# Reading a nanobody interface on ribosomal protein S3, one change at a time

The target is 30S ribosomal protein S3 from Gammaproteobacteria, a component of the small ribosomal subunit; the sequence used here may be only one domain of it. The site lies mostly on helices and ends in a short loop. It mixes exposed tryptophans with glutamines, several arginines and a glutamate, so it offers flat aromatic surface, hydrogen-bonding partners and a good deal of positive charge.

Target sequence: MDYLIIGVVSFSGLYFHWWIYRRIQLWVRRDLALSMAGDDPQKRAWMLECLQQATRQKIRKQQLESWLREQSAQWDAGVRR

The binder is a nanobody, a single antibody domain that makes contact largely through its three CDR loops.

Starting nanobody sequence: EVQLVESGGGLVQPGGSLRLSCTASGMDGSIVGMGWYRQAPGNQRELAATIYTLYGTDYADSVKGRFTISRDKNTVYLQMNSLKPEDTAVYYCHLFVLSPDNNPLEYWGQGTQVTVSS

Predicted starting complex, target first:
Amino acid sequence: MDYLIIGVVSFSGLYFHWWIYRRIQLWVRRDLALSMAGDDPQKRAWMLECLQQATRQKIRKQQLESWLREQSAQWDAGVRR
Amino acid sequence: EVQLVESGGGLVQPGGSLRLSCTASGMDGSIVGMGWYRQAPGNQRELAATIYTLYGTDYADSVKGRFTISRDKNTVYLQMNSLKPEDTAVYYCHLFVLSPDNNPLEYWGQGTQVTVSS
């Protein structure tokens, strides 16, 4: 009968779940960066720029949190006086 | 070399409007945010408004609803409406940059006088 229709529906379902997974991963990374900044708008903005920089530098997922914590510590130690 | 070119200040009557602009050039890295700080005589410099590239806008409580900040590439604008005498201050352009080495850097304009007086 229509194995093509079954194939299209199945792949559409897999693509939708992959798309949602990608969106959730993006939100988790943003929340991680913002959790280190507290309520300081300048630090929040800076941590988001650092997160974008980490993606461009291809920082590994296992090291992302530690790398972001280093950026947060650098902010606290010397940026604002 | 980073340069901030400010314009738009002046004298205005209470209830009037002014539009400030500031254009940034010469920075190396990405702009984290641009904004305006103000300093009245005898007071410390305080935030008026800031717009961040990835985060949003931040306004002082005293100017919410009256001031609107916007940005087009390297130029930030501050539309100041319903001006009050307490808004009288020197307004400094503020540029916040993330260097290629991931160092946060700040730059300040030379300031533009805004005077609200009848």

Residues are numbered sequentially along each chain, not by an antibody scheme. Structures and effects alike come from computation; they are plausible predictions that no experiment has checked.

At the start, the binder's CDR2 lies over the target's Pro41 to Gln52 stretch, while its CDR3 reaches the target's Trp46, Trp75 and the loop around Arg80. Each mutant below is compared with the incumbent, the best design so far.

## L98Y with N103T

Two CDR3 positions change: Leu98 becomes the larger, aromatic tyrosine, and Asn103 becomes threonine. Does the loop accept both?

The L98Y, N103T mutant is predicted to impair binding, and the starting design remains the incumbent. There, the binder's Leu98 sits against the target's Trp46, Glu49 and Cys50, and the binder's Asn103 hydrogen-bonds to the target's Gln74. The model finds no reliable placement for the mutant, so its new contacts are unknown. Tyrosine's extra bulk may be hard to fit at position 98, but the pair does not show which change matters.

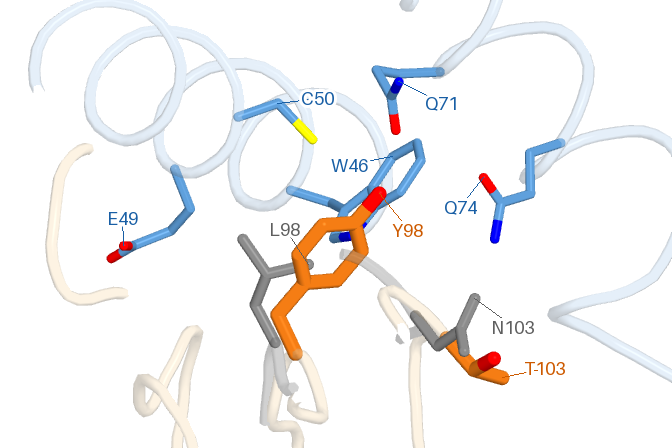
L98Y and N103T, with the mutant laid onto the earlier design's pose: old side chains are gray, new ones orange, and the target's Trp46, Glu49, Cys50, Gln71 and Gln74 blue. Only one of the repeated predictions is pictured each time, with dashes for its possible hydrogen bonds; the text goes by what most predictions agree on, which may be fewer bonds.

## L54F with Y55F

In CDR2, Leu54 gains an aromatic ring and Tyr55 loses its hydroxyl. What do two neighboring phenylalanines do?

The L54F, Y55F mutant is predicted to be neutral, so the incumbent stays. Before the change, the binder's Leu54 touches the target's Leu48, Glu49 and Gln52, while the binder's Tyr55 covers Pro41, Arg44, Ala45 and Leu48 and hydrogen-bonds to Arg44. In the mutant the binder sits differently: Phe54 meets the target's Gln42, Ala45, Trp46, Glu49 and Trp75, and Phe55 meets Glu49, Cys50 and Gln53. Both phenylalanines also hydrogen-bond to Glu49 through their backbones. One plausible reading is that the new aromatic contacts offset the lost ones.

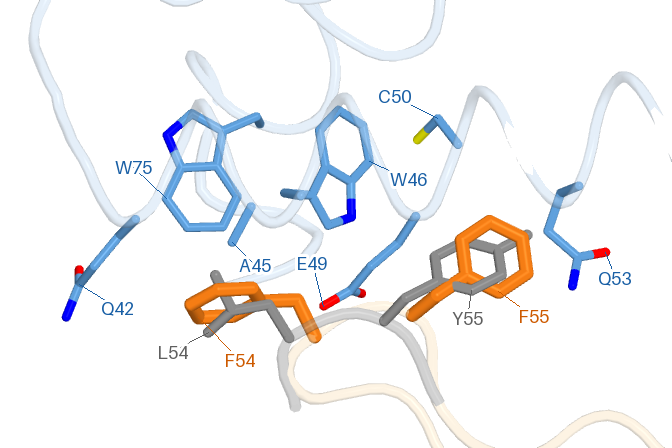
L54F and Y55F, with the old binder laid onto the new pose, beside the target's Gln42, Ala45, Trp46, Glu49, Cys50, Gln53 and Trp75.

## F96K with E106G

Here CDR3 trades an aromatic residue, Phe96, for a positively charged lysine, and an acid, Glu106, for glycine. How does the interface respond?

The modelled interface of the F96K, E106G mutant deteriorates, and the incumbent is unchanged. The binder's Phe96 had rested against the target's Gln42, Trp46 and Trp75, and the binder's Glu106 had formed a salt bridge with the target's Arg80. No dependable pose emerges for the mutant. Glycine cannot form that salt bridge, which probably contributes, though the share owed to F96K remains open.

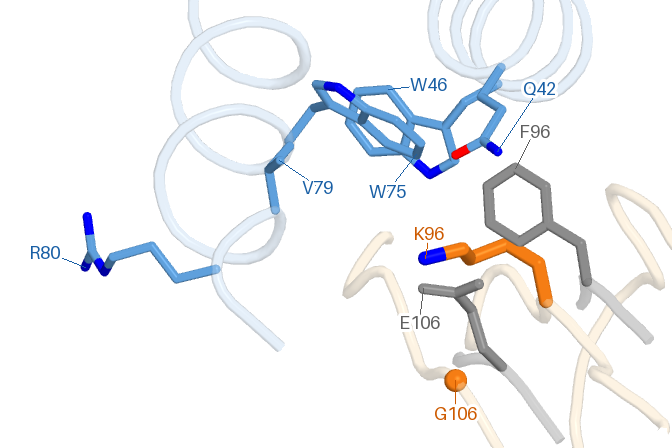
F96K and E106G, near the target's Gln42, Trp46, Trp75, Val79 and Arg80.

## S30T with N103S

Ser30 in CDR1 gains a methyl group as threonine, and Asn103 in CDR3 shrinks to serine. Are such small changes noticeable?

The S30T, N103S mutant is predicted to improve binding and becomes the incumbent, carrying both changes forward. The contacts do not explain why. The binder's Ser30 only grazes the target's Glu49; Thr30 grazes Glu49 and Arg56. The binder's Asn103 gives up its hydrogen bond to the target's Gln74, and Ser103 has just a light contact with Trp46.

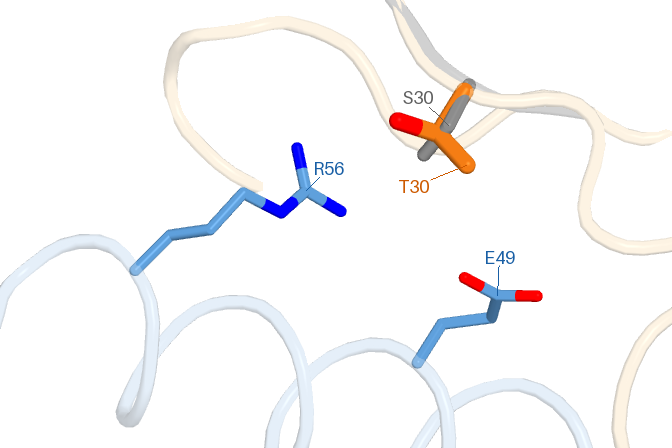
S30T, near the target's Glu49 and Arg56.

## F96L with L98R

Two hydrophobic CDR3 residues change: Phe96 becomes the smaller leucine, and Leu98 becomes a long, positively charged arginine. Is that a good trade?

The modelled interface improves, and the F96L, L98R mutant is the new incumbent. Contact shrinks at position 96, where the binder's Phe96 touched the target's Gln42, Trp46 and Trp75 but Leu96 keeps only Trp75. At position 98, Leu98 lay against the target's Trp46 and Glu49; Arg98 keeps Trp46 and adds both contact and a hydrogen bond with Gln53. Elsewhere, the binder's Tyr37 hydrogen-bonds to the target's Gln42, while Pro104, through its backbone, and Leu105 both engage Arg80. Arginine can hydrogen-bond to a glutamine as leucine's side chain cannot, a likely part of the gain, but the two changes are not separated.

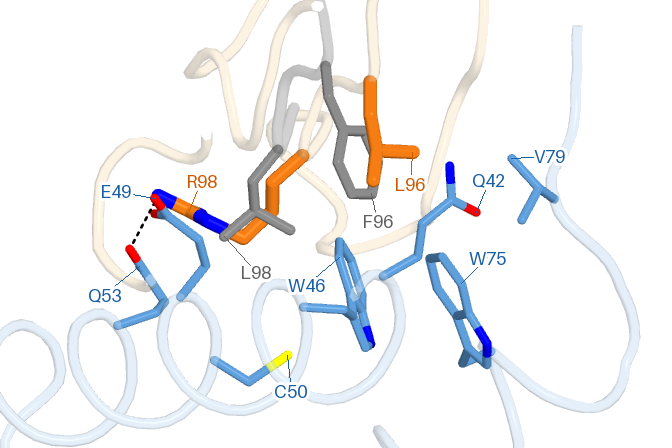
F96L and L98R, near the target's Gln42, Trp46, Glu49, Cys50, Gln53, Trp75 and Val79.

## Y52N with T53Y

In CDR2, Tyr52 becomes asparagine while its neighbor Thr53 becomes tyrosine, in effect shifting the aromatic ring along by one. Does the position of the ring matter?

This mutant is predicted to be deleterious, so the incumbent holds. The binder's Tyr52 had covered the target's Pro41, Gln42 and Ala45; Asn52 keeps only Ala45. The binder's Thr53, which had merely brushed Glu49, becomes a tyrosine that contacts the target's Leu48, Glu49 and Gln52 and hydrogen-bonds to the backbone of Leu48. Those are the same three target residues that the binder's Leu54 now loses. The new ring therefore seems largely to replace existing contact rather than add to it, despite small gains elsewhere.

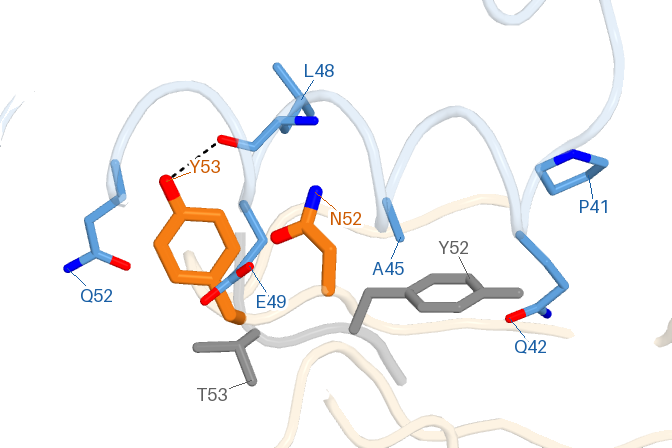
Y52N and T53Y, near the target's Pro41, Gln42, Ala45, Leu48, Glu49 and Gln52.

## Y55R with P104L

Tyr55 in CDR2 becomes a positively charged arginine, and Pro104 in CDR3 becomes leucine. Can the site take them?

The modelled interface deteriorates sharply, and the incumbent stays. The binder's Tyr55 spans the target's Pro41, Arg44, Ala45 and Leu48, with a hydrogen bond to Arg44. The binder's Pro104 touches Trp46, Gln74, Trp75 and Val79 and pairs with Arg80 backbone to backbone. The mutant has no trustworthy pose. Placing an arginine near the target's Arg44 brings like charges together, a probable handicap, but P104L may also do harm.

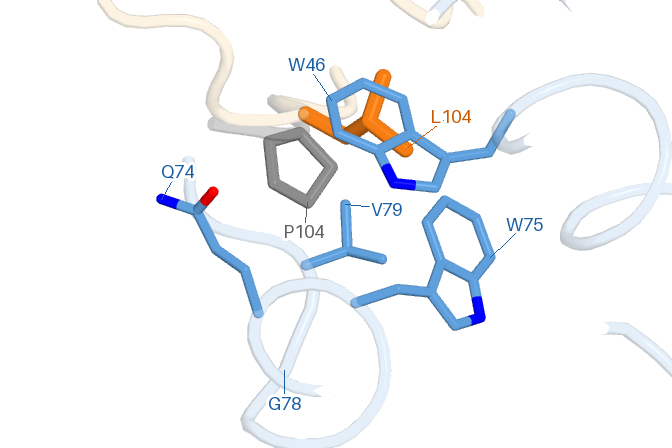
P104L, with the mutant laid onto the earlier design's pose, near the target's Trp46, Gln74, Trp75, Gly78 and Val79.

## Y55R with E106K

Y55R returns, now beside a charge reversal in CDR3, where Glu106 becomes lysine. What follows from two added positive charges?

The Y55R, E106K mutant is predicted to impair binding severely, leaving the incumbent in place. Its binder's Glu106 touches the target's Val79, shares a backbone hydrogen bond with Arg80 and forms a salt bridge with Arg81; Tyr55 still holds its place around the target's Arg44. The model offers no firm pose for the mutant. Both new side chains would bring positive charge towards target arginines, so repulsion is a reasonable suspicion.

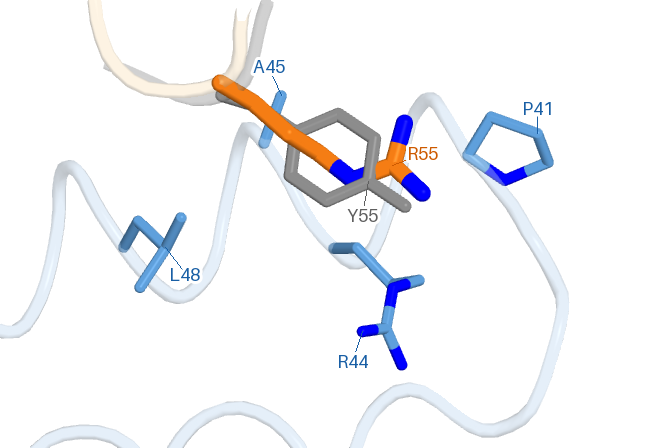
Y55R, near the target's Pro41, Arg44, Ala45 and Leu48.

## Y52E with V97M

Tyr52 in CDR2 becomes a negatively charged glutamate, and Val97 in CDR3 becomes the longer methionine. Which way does the balance tip?

Strongly against the mutant: Y52E, V97M is predicted to be highly deleterious, and the incumbent is retained. The binder's Tyr52 lies on the target's Pro41, Gln42 and Ala45, whereas its Val97 makes only slight contact with Trp46. The mutant's own contacts cannot be read with confidence. Glutamate lacks the ring that covers proline and alanine here, which may be the larger loss, although V97M is not tested alone.

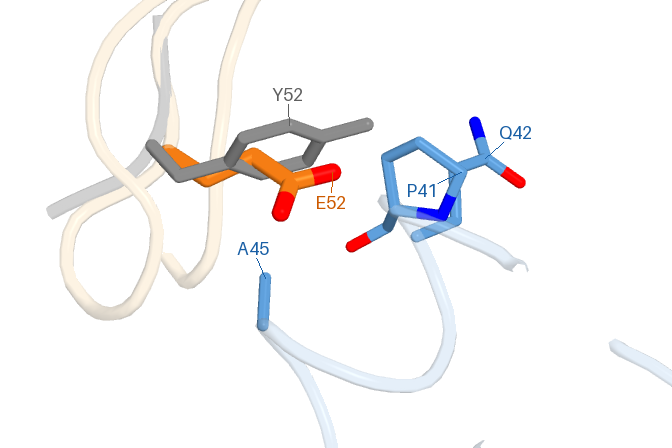
Y52E, with the mutant laid onto the earlier design's pose, near the target's Pro41, Gln42 and Ala45.

## R98Y with N102G

Arg98 in CDR3 becomes tyrosine, and Asn102 becomes glycine, which has no side chain. Can an aromatic ring stand in for the arginine?

The modelled interface deteriorates greatly, so the R98Y, N102G mutant is set aside. In the incumbent, the binder's Arg98 contacts the target's Trp46 and Gln53 and hydrogen-bonds to Gln53. The binder's Asn102 lightly touches a wide ring of target residues: Trp46, Gln53, Gln57, Trp67, Gln71 and Gln74. The mutant gets no reliable pose. Losing arginine's charge and reach may matter, but N102G changes too.

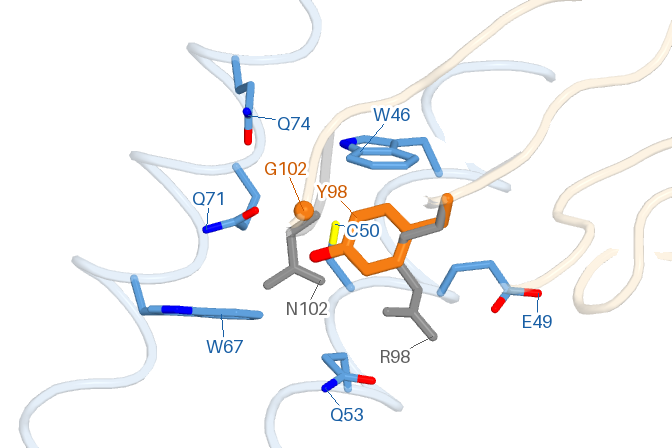
R98Y and N102G, with the mutant laid onto the earlier design's pose, near the target's Trp46, Glu49, Cys50, Gln53, Trp67, Gln71 and Gln74.

## Y55R with E106A

Y55R now comes with a milder partner: Glu106 becomes alanine, which removes the negative charge without reversing it. Is that enough to change the result?

It is not; the mutant is predicted to impair binding severely, and the incumbent stands. The binder's Tyr55 again gives up its place beside the target's Arg44, and Ala106 cannot make the salt bridge that Glu106 forms with the target's Arg81. Once more no pose is dependable. The like-charge problem at position 55 remains a plausible reason, still not isolated from the loss at 106.

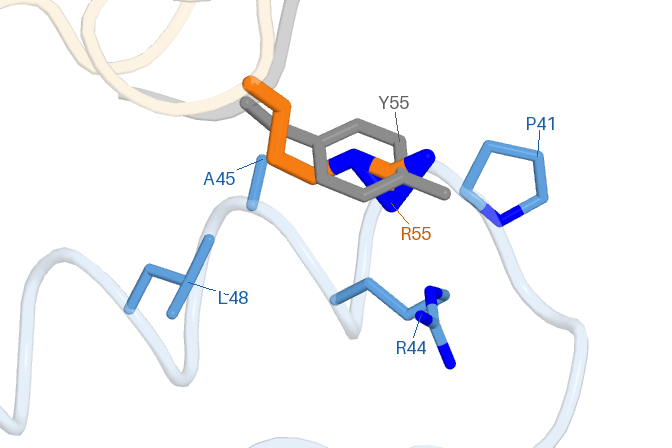
Y55R, near the target's Pro41, Arg44, Ala45 and Leu48.

## L96I with S103D

Leu96 becomes isoleucine, a side chain of the same size but different branching, and Ser103 becomes a negatively charged aspartate. How sensitive is CDR3 here?

Very sensitive, according to the model: the L96I, S103D mutant is predicted to be strongly deleterious, and the incumbent persists. The binder's Leu96 sits against the target's Trp75, and its Ser103 lightly touches Trp46, Gln74 and Arg80. These contacts do not account for so large a drop, especially as an acid near Arg80 might be expected to help. The mutant has no reliable pose to settle the matter.

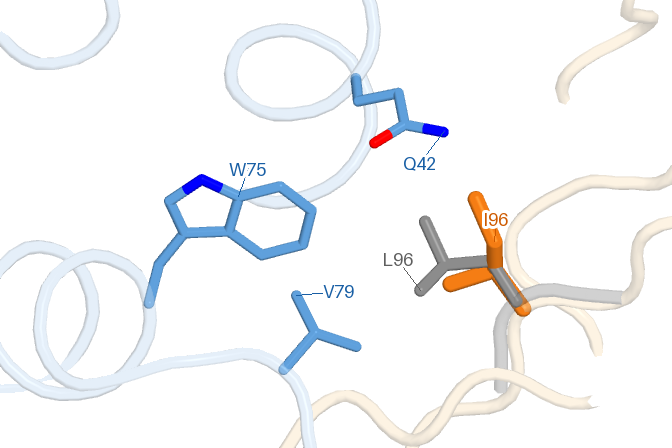
L96I, with the mutant laid onto the earlier design's pose, near the target's Gln42, Trp75 and Val79.

## V97I with N102G and L105A

Three CDR3 residues change together: Val97 grows slightly to isoleucine, Asn102 becomes glycine, and Leu105 is trimmed to alanine. Does the loop gain or lose?

It gains: the modelled interface improves, and this mutant becomes the incumbent with all three changes. Direct contacts alter little. The binder's Ile97 still only skims the target's Trp46, Gly102 keeps light contact with Trp46, Gln71 and Gln74, and Ala105 still rests on Arg80. The gains lie nearby, where the binder's Arg98 reaches the target's Glu49, Ser99 hydrogen-bonds to Arg80, and Asp101 forms a salt bridge with Arg80. That added pairing of opposite charges probably helps, though no single change can be credited. N102G, present in an earlier failure, is evidently acceptable in this setting.

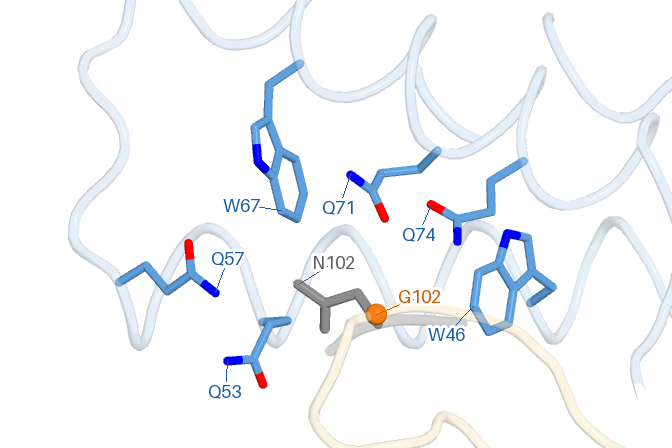
N102G, near the target's Trp46, Gln53, Gln57, Trp67, Gln71 and Gln74.

## R98N with Y107E

Arg98 becomes asparagine, shorter and uncharged but still polar, while Tyr107, at the end of CDR3, becomes glutamate. Is polarity at 98 sufficient?

The R98N, Y107E mutant is predicted to impair binding severely, so the incumbent remains. The binder's Arg98 had lain against the target's Trp46, Glu49 and Gln53 and hydrogen-bonded to Gln71; Asn98 retains only a hydrogen bond, to Gln53. Position 107 makes slight contact with the target's Arg81 both before and after. Asparagine is probably too short to replace arginine's broad contact.

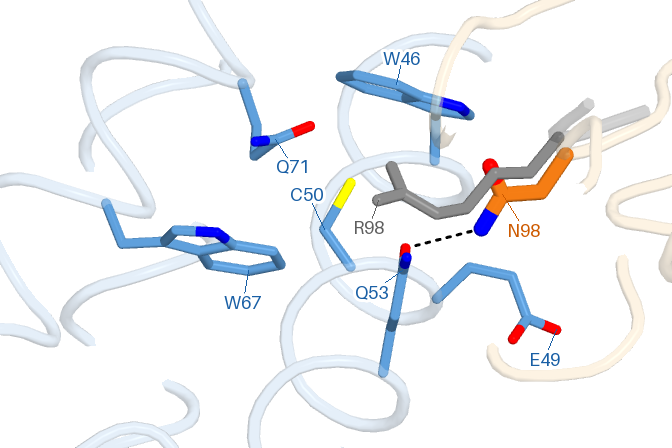
R98N, near the target's Trp46, Glu49, Cys50, Gln53, Trp67 and Gln71.

## Y52W with S103N and Y107F

Tyr52 becomes the larger aromatic tryptophan, Ser103 becomes asparagine, and Tyr107 loses its hydroxyl as phenylalanine. Will a bigger ring in CDR2 serve as well?

The modelled interface deteriorates sharply, and the incumbent is kept. The binder's Trp52 still covers the target's Gln42 and Ala45 but loses Pro41. Asn103 gives up Ser103's hydrogen bond to the target's Arg80 and only lightly touches Trp46 and Gln74, while Phe107 has no steady contact. The binder's Ser99 and Asp101 also lose their bonds to Arg80, and Pro104 loses Gln74. Weaker polar and charged pairing with Arg80 is the likeliest cause, but three changes share the blame.

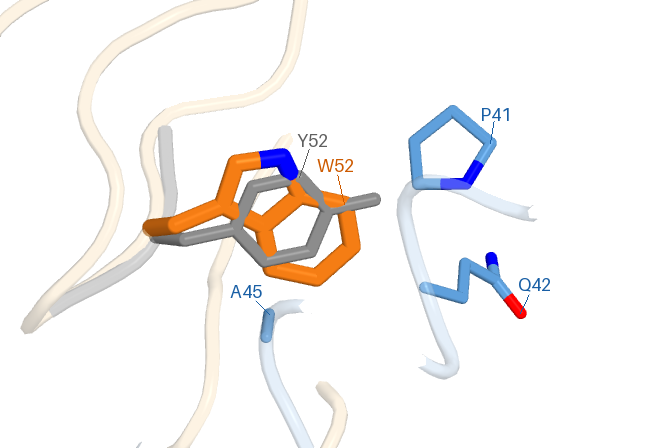
Y52W, near the target's Pro41, Gln42 and Ala45.

## Y52P with D58V

In CDR2, Tyr52 becomes the compact, ringless proline, and Asp58 becomes the hydrophobic valine. Can the loop hold its grip?

The Y52P, D58V mutant is predicted to be strongly deleterious, and the incumbent is unchanged. The binder's Pro52 touches only the target's Ala45, where Tyr52 also covered Pro41 and Gln42. Val58 keeps Asp58's contact with Pro41. Nearby, the binder's Leu54 loses Leu48, and Tyr55 shifts from Pro41 and Arg44 towards Arg30; new contacts from the binder's Leu47 and Thr50 do not make up for this. The lost aromatic surface at 52 is a likely factor.

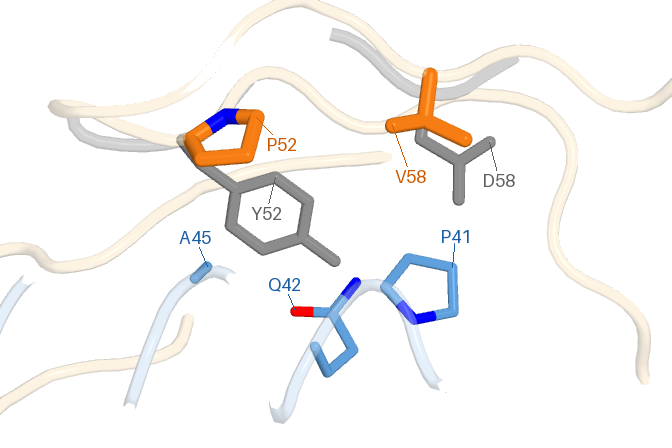
Y52P and D58V, near the target's Pro41, Gln42 and Ala45.

## The best design

The best design is the mutant that combines S30T, F96L, V97I, L98R, N102G, N103S and L105A. Its modelled interface is far better than the starting one, though the model is only moderately confident in it.

Final nanobody sequence: EVQLVESGGGLVQPGGSLRLSCTASGMDGTIVGMGWYRQAPGNQRELAATIYTLYGTDYADSVKGRFTISRDKNTVYLQMNSLKPEDTAVYYCHLLIRSPDGSPAEYWGQGTQVTVSS

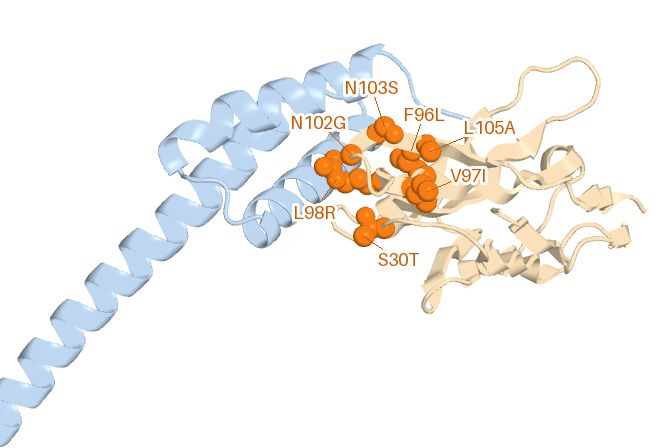
The whole final complex, with the target pale blue, the binder pale orange, and the side chains that differ from the start shown as orange spheres.

## What this target wants from a binder

The predictions favor a binder with two jobs: covering the helix around the target's Pro41 to Gln53, and engaging the arginines of its loop.

For the first, CDR2 needs aromatic surface. Tyr52 is the safest choice at its position, since asparagine, glutamate, tryptophan and proline all appear in worse mutants, each with a partner change. Tyr55 suits the ground around the target's Arg44. Arginine there fails in every pairing tried and is best avoided, while phenylalanine is tolerated together with L54F in a shifted pose. Leu54 adds hydrophobic contact.

In CDR3, position 98 favors a long, positively charged arginine that can reach the target's Trp46, Glu49 and nearby glutamines; tyrosine and asparagine both accompany losses. Leucine at 96 suits the target's Trp75, with lysine and isoleucine both found in worse mutants.

For the second job, the binder needs acids facing the target's Arg80 and Arg81. Glu106 and Asp101 fill that role, and every mutant that removes Glu106 does worse, though never as a lone change. Small residues fit around them: Ser103 hydrogen-bonds to Arg80, and Ala105 keeps contact with it. Pro104 also looks worth keeping, on the thinner evidence of one paired change.

Above all, the predictions advise against adding positive charge opposite the target's arginines and against giving up the tyrosine at 52.